The target is an ABM domain-containing protein with this sequence: MIHVIATIELHAGQRDAFLGEFRKIVAPVLAEPGCLEYGPTLDTVTDIGAQLPARADVVTIVEKWESVEHLKQHLVAPHMEAYRPKVKDMVVKTTLVILDPA

The starting design is an 82-residue minibinder: SMSEEDKKYKELLELLSKAIELLKKIKDKKKSEEFKKAEDLLYDVLMHASKGGFYGGGVEDDVKIAKKIVKVFEKELKRLNQ

Here is the predicted structure of the unmutated complex.
């Protein structure tokens, strides 16, 4: 079991449009073999002083897969091929980590 | 009409689709090291594309990368079919 955390910085004003396109693939991805978790998250505004200021133009994708092999099968899935062109002009920068539980 | 960036992105998608198609045809345990490196690079490019980004500095870099991947996969498929 592995975690994937992707930080996606969007162009100003594009976050709602990005979420609209992203939500369309959530159910198909969750139905893929080995998908345990897959979804977008937003920074939560809290009163916890250690929290950095909420980022208005960021979406954090939180994923869990049974294996790296399942993740690789996901990358070549037809719904992912169809999805990529829908969001290509919305994103400024992505960062990504793939993590083992410790 | 399509912008020049949109034309490059369409080219990228066609190259990635071709690479995926070729990958599915290559099912041999005796894969070359050159192929294994190109396969890993394909997953890197696809992973960034799935998040709305590029592996390199932009679409032009990823087109160059995808062309190299396709050439390596075509070479591997020919080697395996001898």

The site has a helical part, including target Leu75, Val76, Arg84 and Pro85, followed by a loop bearing Lys88. Beside it, the target's strands present nonpolar side chains such as Ala6, Ile8 and Leu96, along with the acidic Glu63. The binder's first helix lies against the helical part, and its second also reaches the strands. All structures and outcomes here are inferred from computed predictions, not measured.

## Trial 1: Asp6, Ile20 and Gly52

The starting design, our first baseline, receives Asp6→Tyr, Ile20→Val and Gly52→Asp. Binder Asp6 forms a salt bridge with target Lys88, Ile20 rests on target Val76 and Glu81, and Gly52 grazes target Val87, Lys88 and Val91. Computed binding goes down sharply. The variant cannot be placed reliably, and no single swap can be blamed.

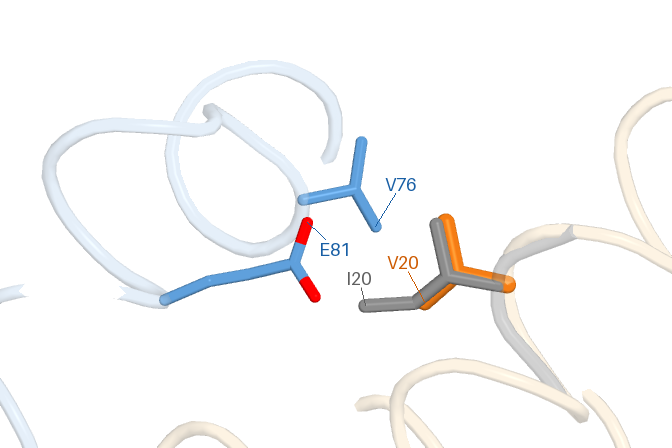
Ile20→Val overlaid on the earlier pose, with the old side chain gray, the new one orange, and target Val76 and Glu81 blue. Throughout, dashed lines are the polar contacts of just the one model drawn; some don't hold up in repeat predictions, and the text doesn't count them.

## Trial 2: Ile20

Ile20→Thr alone alters the residue resting on target Val76 and Glu81. The swap is predicted to be deleterious. Threonine keeps Val76 but loses Glu81, suggesting that a smaller, more polar side chain covers this patch less well.

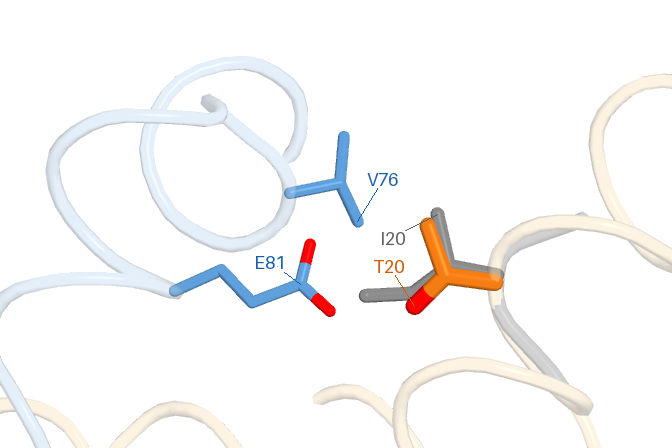
Ile20→Thr beside target Val76 and Glu81.

## Trial 3: Tyr43 and Lys51

Tyr43→Phe comes with Lys51→Arg. Binder Tyr43 lies against target Lys72 and Leu75, while Lys51 touches target Ala6, Ile8 and Thr94 and pairs with Glu63. Together they are predicted to be strongly deleterious. All these contacts persist, so they do not explain the drop; even conservative swaps can be costly.

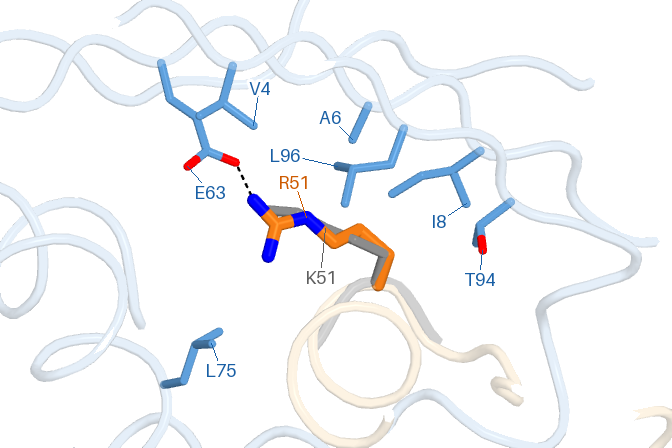
Lys51→Arg among target Ala6, Ile8, Glu63 and Thr94.

## Trial 4: Asp6 and Lys51

Asp6→Gln and Lys51→Tyr replace the salt-bridge partners of target Lys88 and Glu63, respectively. Computed binding goes up, and this becomes the baseline.

Tyr51 keeps lysine's packing, adds target Ile61 and Leu96, and hydrogen-bonds to Glu63. A ring with a polar tip plausibly suits this mostly nonpolar pocket. Gln6 only brushes target Asp89 but removes a negative charge from beside it, so either swap may contribute.

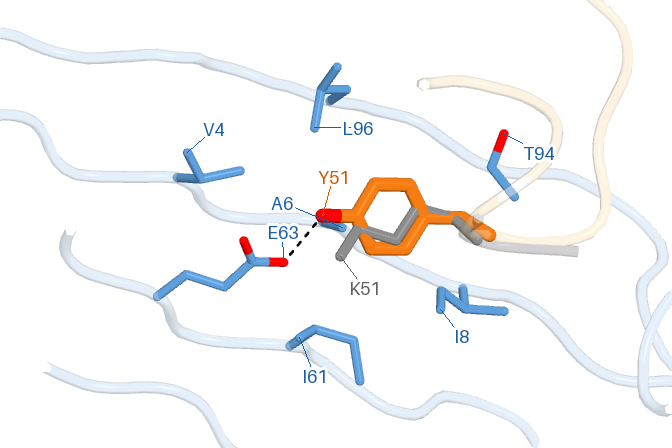
Lys51→Tyr among target Ala6, Ile8, Ile61, Glu63, Thr94 and Leu96.

## Trial 5: Leu13, Met47 and Ala49

The swaps are Leu13→Ser, Met47→Trp and Ala49→Glu. Binder Leu13 touches target Pro85, Met47 nestles against target Leu71, Leu75 and Leu96, and Ala49 meets target Arg84. Computed binding falls steeply, leaving no dependable pose. Tryptophan may be too bulky among the leucines, though its effect is not isolated.

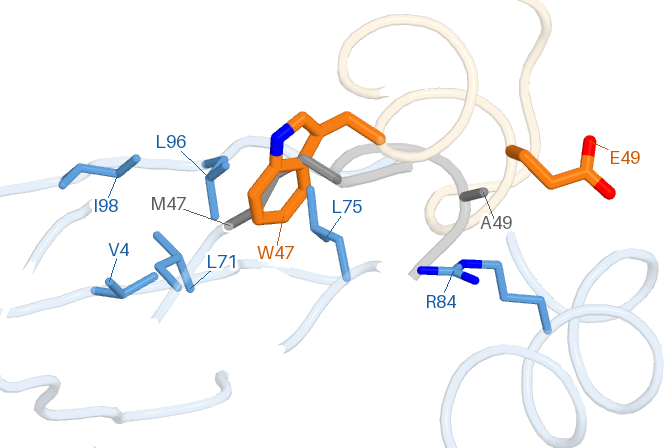
Met47→Trp and Ala49→Glu with target Leu71, Leu75, Arg84 and Leu96.

## Trial 6: Leu13

Leu13→Asp puts an acid where leucine touches target Pro85. It is predicted to be beneficial and joins the baseline. Asp13 still touches Pro85. Binder Tyr9 gains contact with target Asp89 but loses its hydrogen bond to the Arg84 backbone, and binder Tyr51 settles against target Glu63. These shifts offer no clear cause, though an acid may suit the nearby target Arg84 and Lys88.

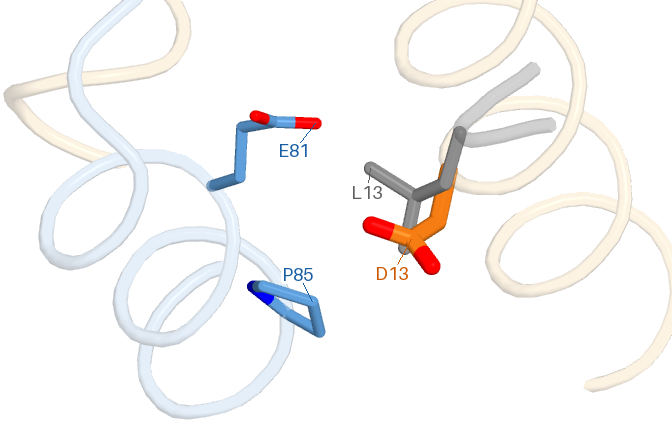
Leu13→Asp near target Glu81 and Pro85.

## Trial 7: Tyr51

Tyr51→Phe removes the hydroxyl that bonds to target Glu63. Computed binding goes down. The ring still meets target Ala6, Ile8, Ile61 and Thr94 but loses Glu63 and Leu96, so the hydroxyl probably both satisfies the acid and helps seat the ring.

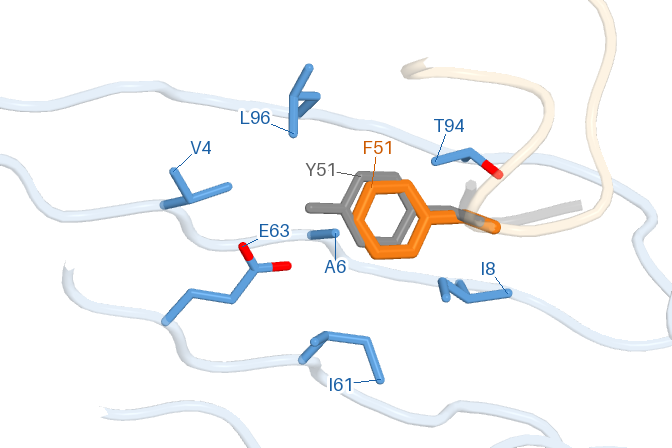
Tyr51→Phe among target Ala6, Ile8, Ile61, Glu63 and Leu96.

## Trial 8: Leu12, Ala49 and Tyr51

Leu12→Val, Ala49→Met and Tyr51→Gly change residues that respectively graze target Lys88, touch Arg84 and fill the strand pocket. The set is predicted to be strongly deleterious. Val12 and Met49 make only glancing contacts, and Gly51 trades the ring's interactions for a backbone hydrogen bond with target Val91. The emptied pocket is the likeliest cause, though the other swaps may share in it.

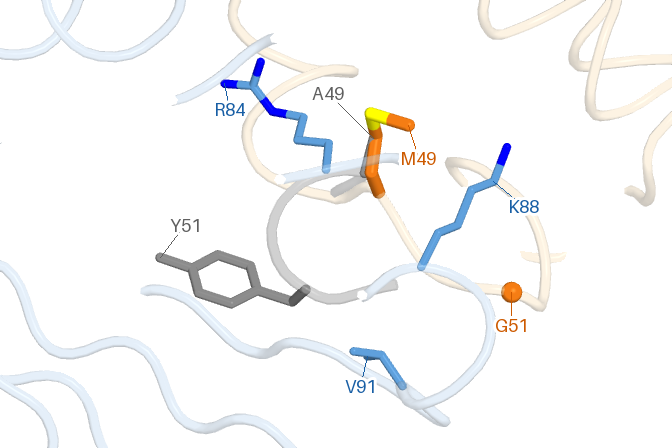
Tyr51→Gly and Ala49→Met near target Arg84, Lys88 and Val91, with the old binder overlaid on the new pose.

## Trial 9: Tyr43

With Tyr43→Asp, an acid replaces the ring lying on target Lys72 and Leu75. Computed binding drops. Asp43 touches both and even adds a salt bridge to Lys72, which apparently cannot make up for tyrosine's broad surface.

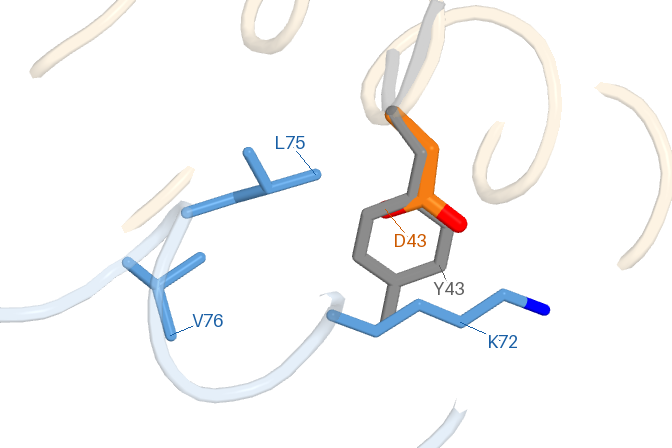
Tyr43→Asp beside target Lys72, Leu75 and Val76.

## Trial 10: Phe54

Phe54→Tyr adds a hydroxyl to a binder loop residue that leans on target Lys88. The swap is predicted to be neutral, and the baseline stands. Tyrosine makes the same contact, and its hydroxyl seems to find no partner.

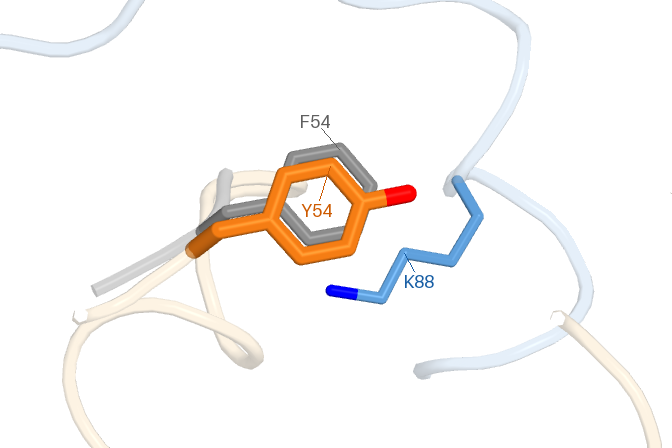
Phe54→Tyr beside target Lys88.

## Trial 11: Asp40 and Ser50

Asp40→Asn changes a residue with no consistent target contact, and Ser50→Asp changes one that hydrogen-bonds to target Arg84. Computed binding goes down a long way. Asn40 brushes target Lys72, while Asp50 touches target Met80 and forms a salt bridge with Arg84. Burying the acid may cost more than that pairing returns, but the swaps are not tested separately.

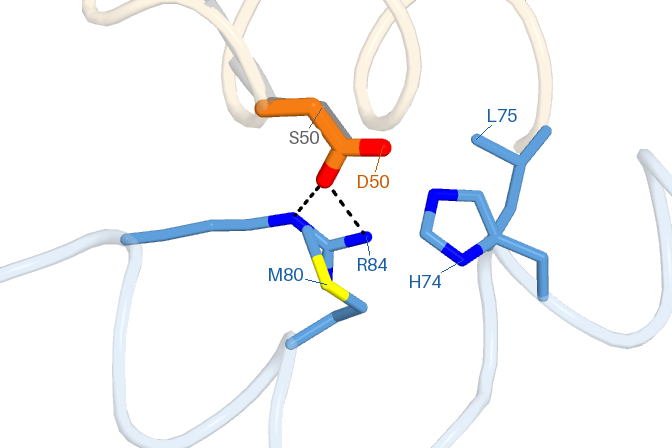
Ser50→Asp with target His74, Leu75, Met80 and Arg84.

## Trial 12: Gln6, Gly53 and Phe54

Gln6→Ser, Gly53→Ala and Phe54→Tyr come together. Binder Gln6 has no regular partner, while Gly53 meets target Lys88 through a backbone hydrogen bond and Phe54 through its ring. The trio is predicted to be beneficial and becomes the baseline.

Ser6 and Tyr54 only skim Lys88, and Ala53 skims target Thr94. Binder Tyr51 gains a backbone hydrogen bond to Thr94, and Tyr9 shifts from target Asp89 to Pro85, while some other contacts lapse. Since Phe54→Tyr alone is neutral, the gain probably involves the other swaps, perhaps by reseating the loop.

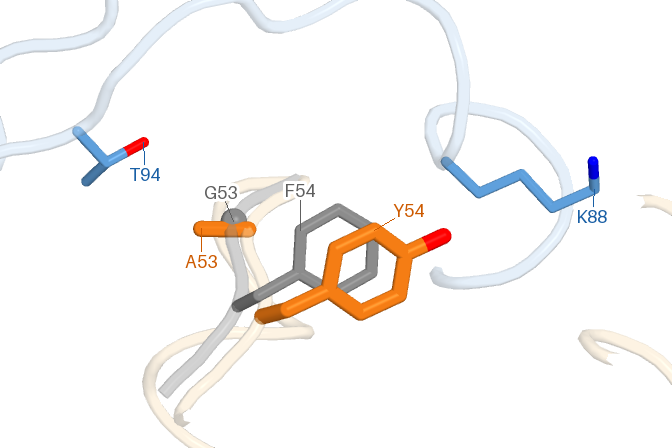
Gly53→Ala and Phe54→Tyr near target Lys88 and Thr94.

## Trial 13: Leu23 and Met47

Leu23→Asp and Met47→Arg put charges where leucine grazes target Val76 and methionine meets target Leu71, Leu75 and Leu96. Computed binding plunges, and no trustworthy pose emerges. These nonpolar surfaces probably offer little compensation for stripping water from a charge.

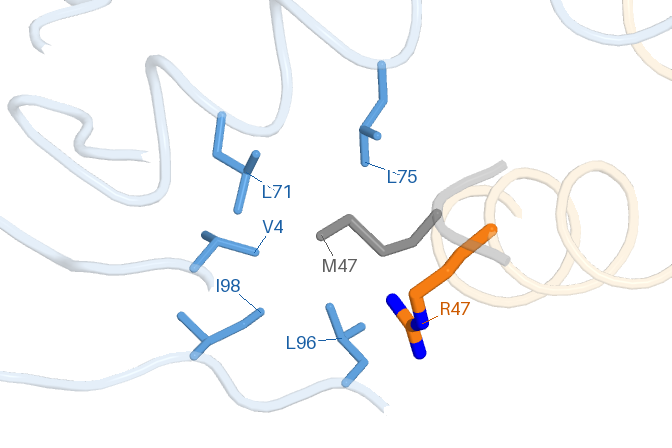
Met47→Arg overlaid on the earlier pose, with target Leu71, Leu75 and Leu96.

## Trial 14: Ile20, Tyr43 and Tyr51

Ile20→Leu, Tyr43→Ile and Tyr51→Phe alter the residues facing target Val76, Leu75 and the Glu63 pocket, respectively. The combination is predicted to be highly deleterious, and the binder's placement becomes uncertain. Tyr51→Phe is already unfavorable alone, and reshaping the other contacts may compound the loss.

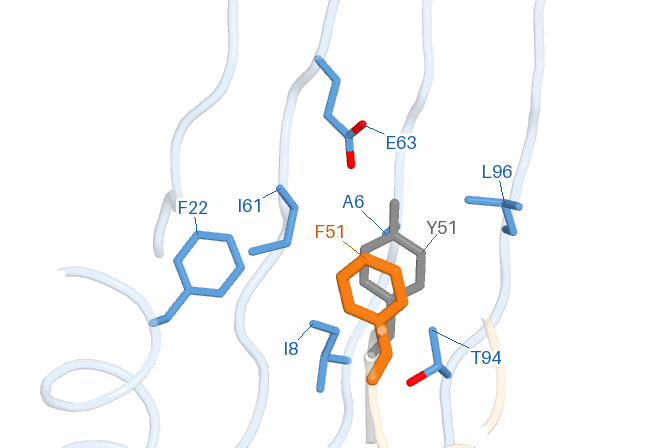
Tyr51→Phe with target Ala6, Ile8, Phe22, Ile61 and Glu63.

## Trial 15: Ser17

Ser17→Lys lengthens a side chain that just reaches target Glu81. Computed binding is essentially unchanged, so the swap is not kept. Lysine lies against Glu81 without forming a salt bridge, and the contact may be too exposed to matter.

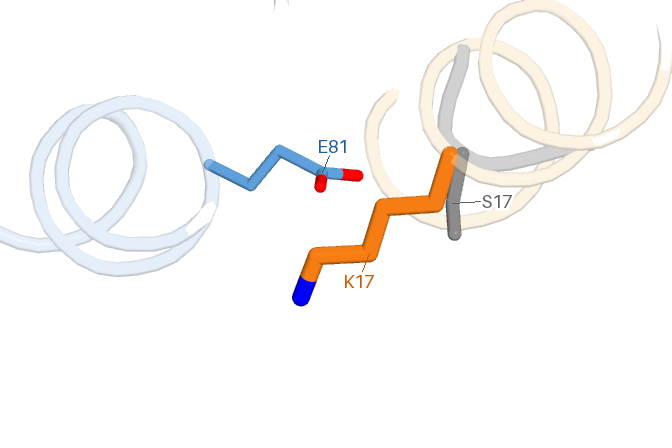
Ser17→Lys beside target Glu81.

## Trial 16: Lys8, Met47 and His48

Here the swaps are Lys8→Leu, Met47→Phe and His48→Phe. Of the old residues, only Met47 consistently touches the target, at its leucine cluster. The predicted effect is deleterious. Leu8 makes no lasting contact, Phe47 adds target Val4 and Ile98, and Phe48 reaches target Leu96. The added contacts do not explain the loss, although rigid rings may fit less comfortably than flexible methionine.

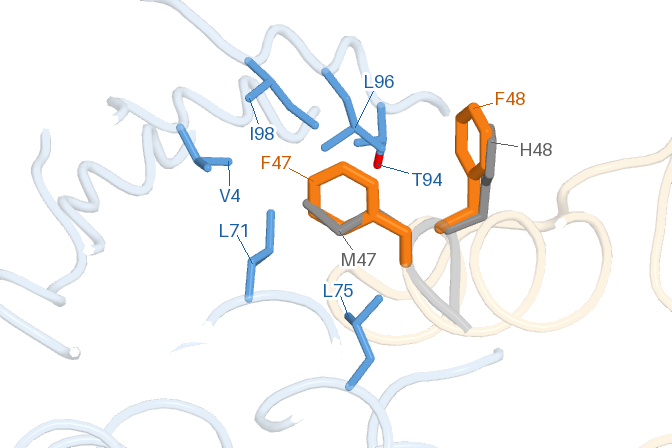
Met47→Phe and His48→Phe with target Val4, Leu71, Leu75, Leu96 and Ile98.

## Trial 17: Gly52

Gly52→Ala adds a methyl group where the binder loop passes target Val87, Lys88 and Val91. Computed binding goes down sharply, with no reliable pose. The loop may need a backbone shape that favors glycine, or may lack room for a side chain. Either reading also fits trial 1, which includes Gly52→Asp.

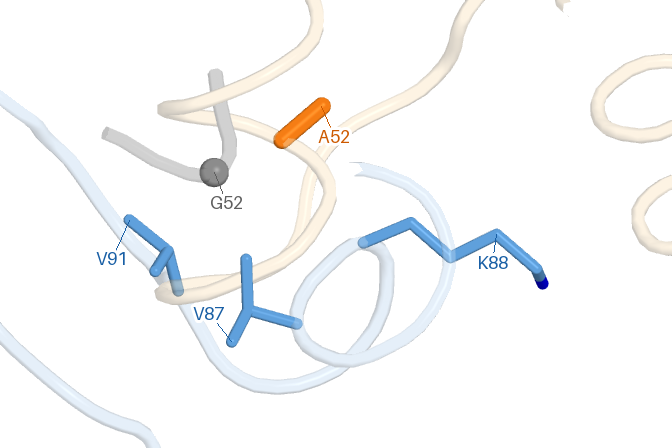
Gly52→Ala overlaid on the earlier pose, with target Val87, Lys88 and Val91.

## The resulting design

The best design overall comes from trial 12: SMSEESKKYKELDELLSKAIELLKKIKDKKKSEEFKKAEDLLYDVLMHASYGAYYGGGVEDDVKIAKKIVKVFEKELKRLNQ

It carries Asp6→Ser, Leu13→Asp, Lys51→Tyr, Gly53→Ala and Phe54→Tyr. Its computed binding is far better than the start's, and its interface is modelled with confidence.

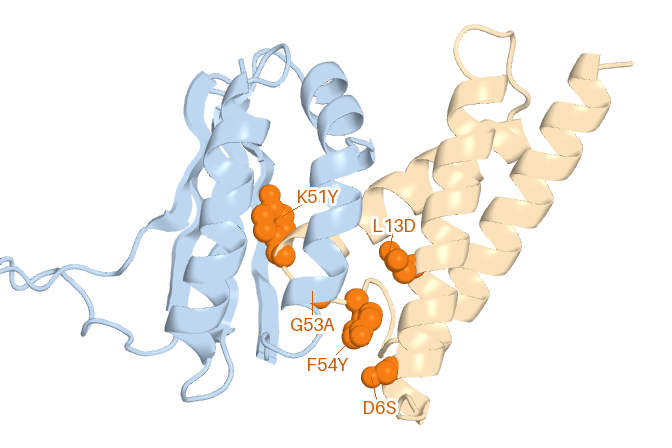
The final complex, with the target pale blue, the binder pale orange and the side chains changed from the start as orange spheres.

## What this target wants

The predictions favor tyrosine at binder position 51, with its ring against the target's strands and its hydroxyl on Glu63, followed by glycine at 52. They also favor keeping Ile20 on target Val76 and Glu81, and Tyr43 on target Lys72 and Leu75. Flexible, nonpolar Met47 on the target's leucines and small, polar Ser50 at target Arg84 appear worth keeping, though both are changed only in combinations.

Binder Tyr9, Leu46 and Ala49 complete the interface around target Leu75, Arg84, Pro85 and Lys88. At its edge, aspartate is favored over leucine at binder position 13.

The predictions argue against adding a side chain at 52, emptying the pocket around 51, or bringing charge or bulky rings to 47. They also discourage trading a good fit for a salt bridge, since the new ones at 43 and 50 both come with weaker computed binding.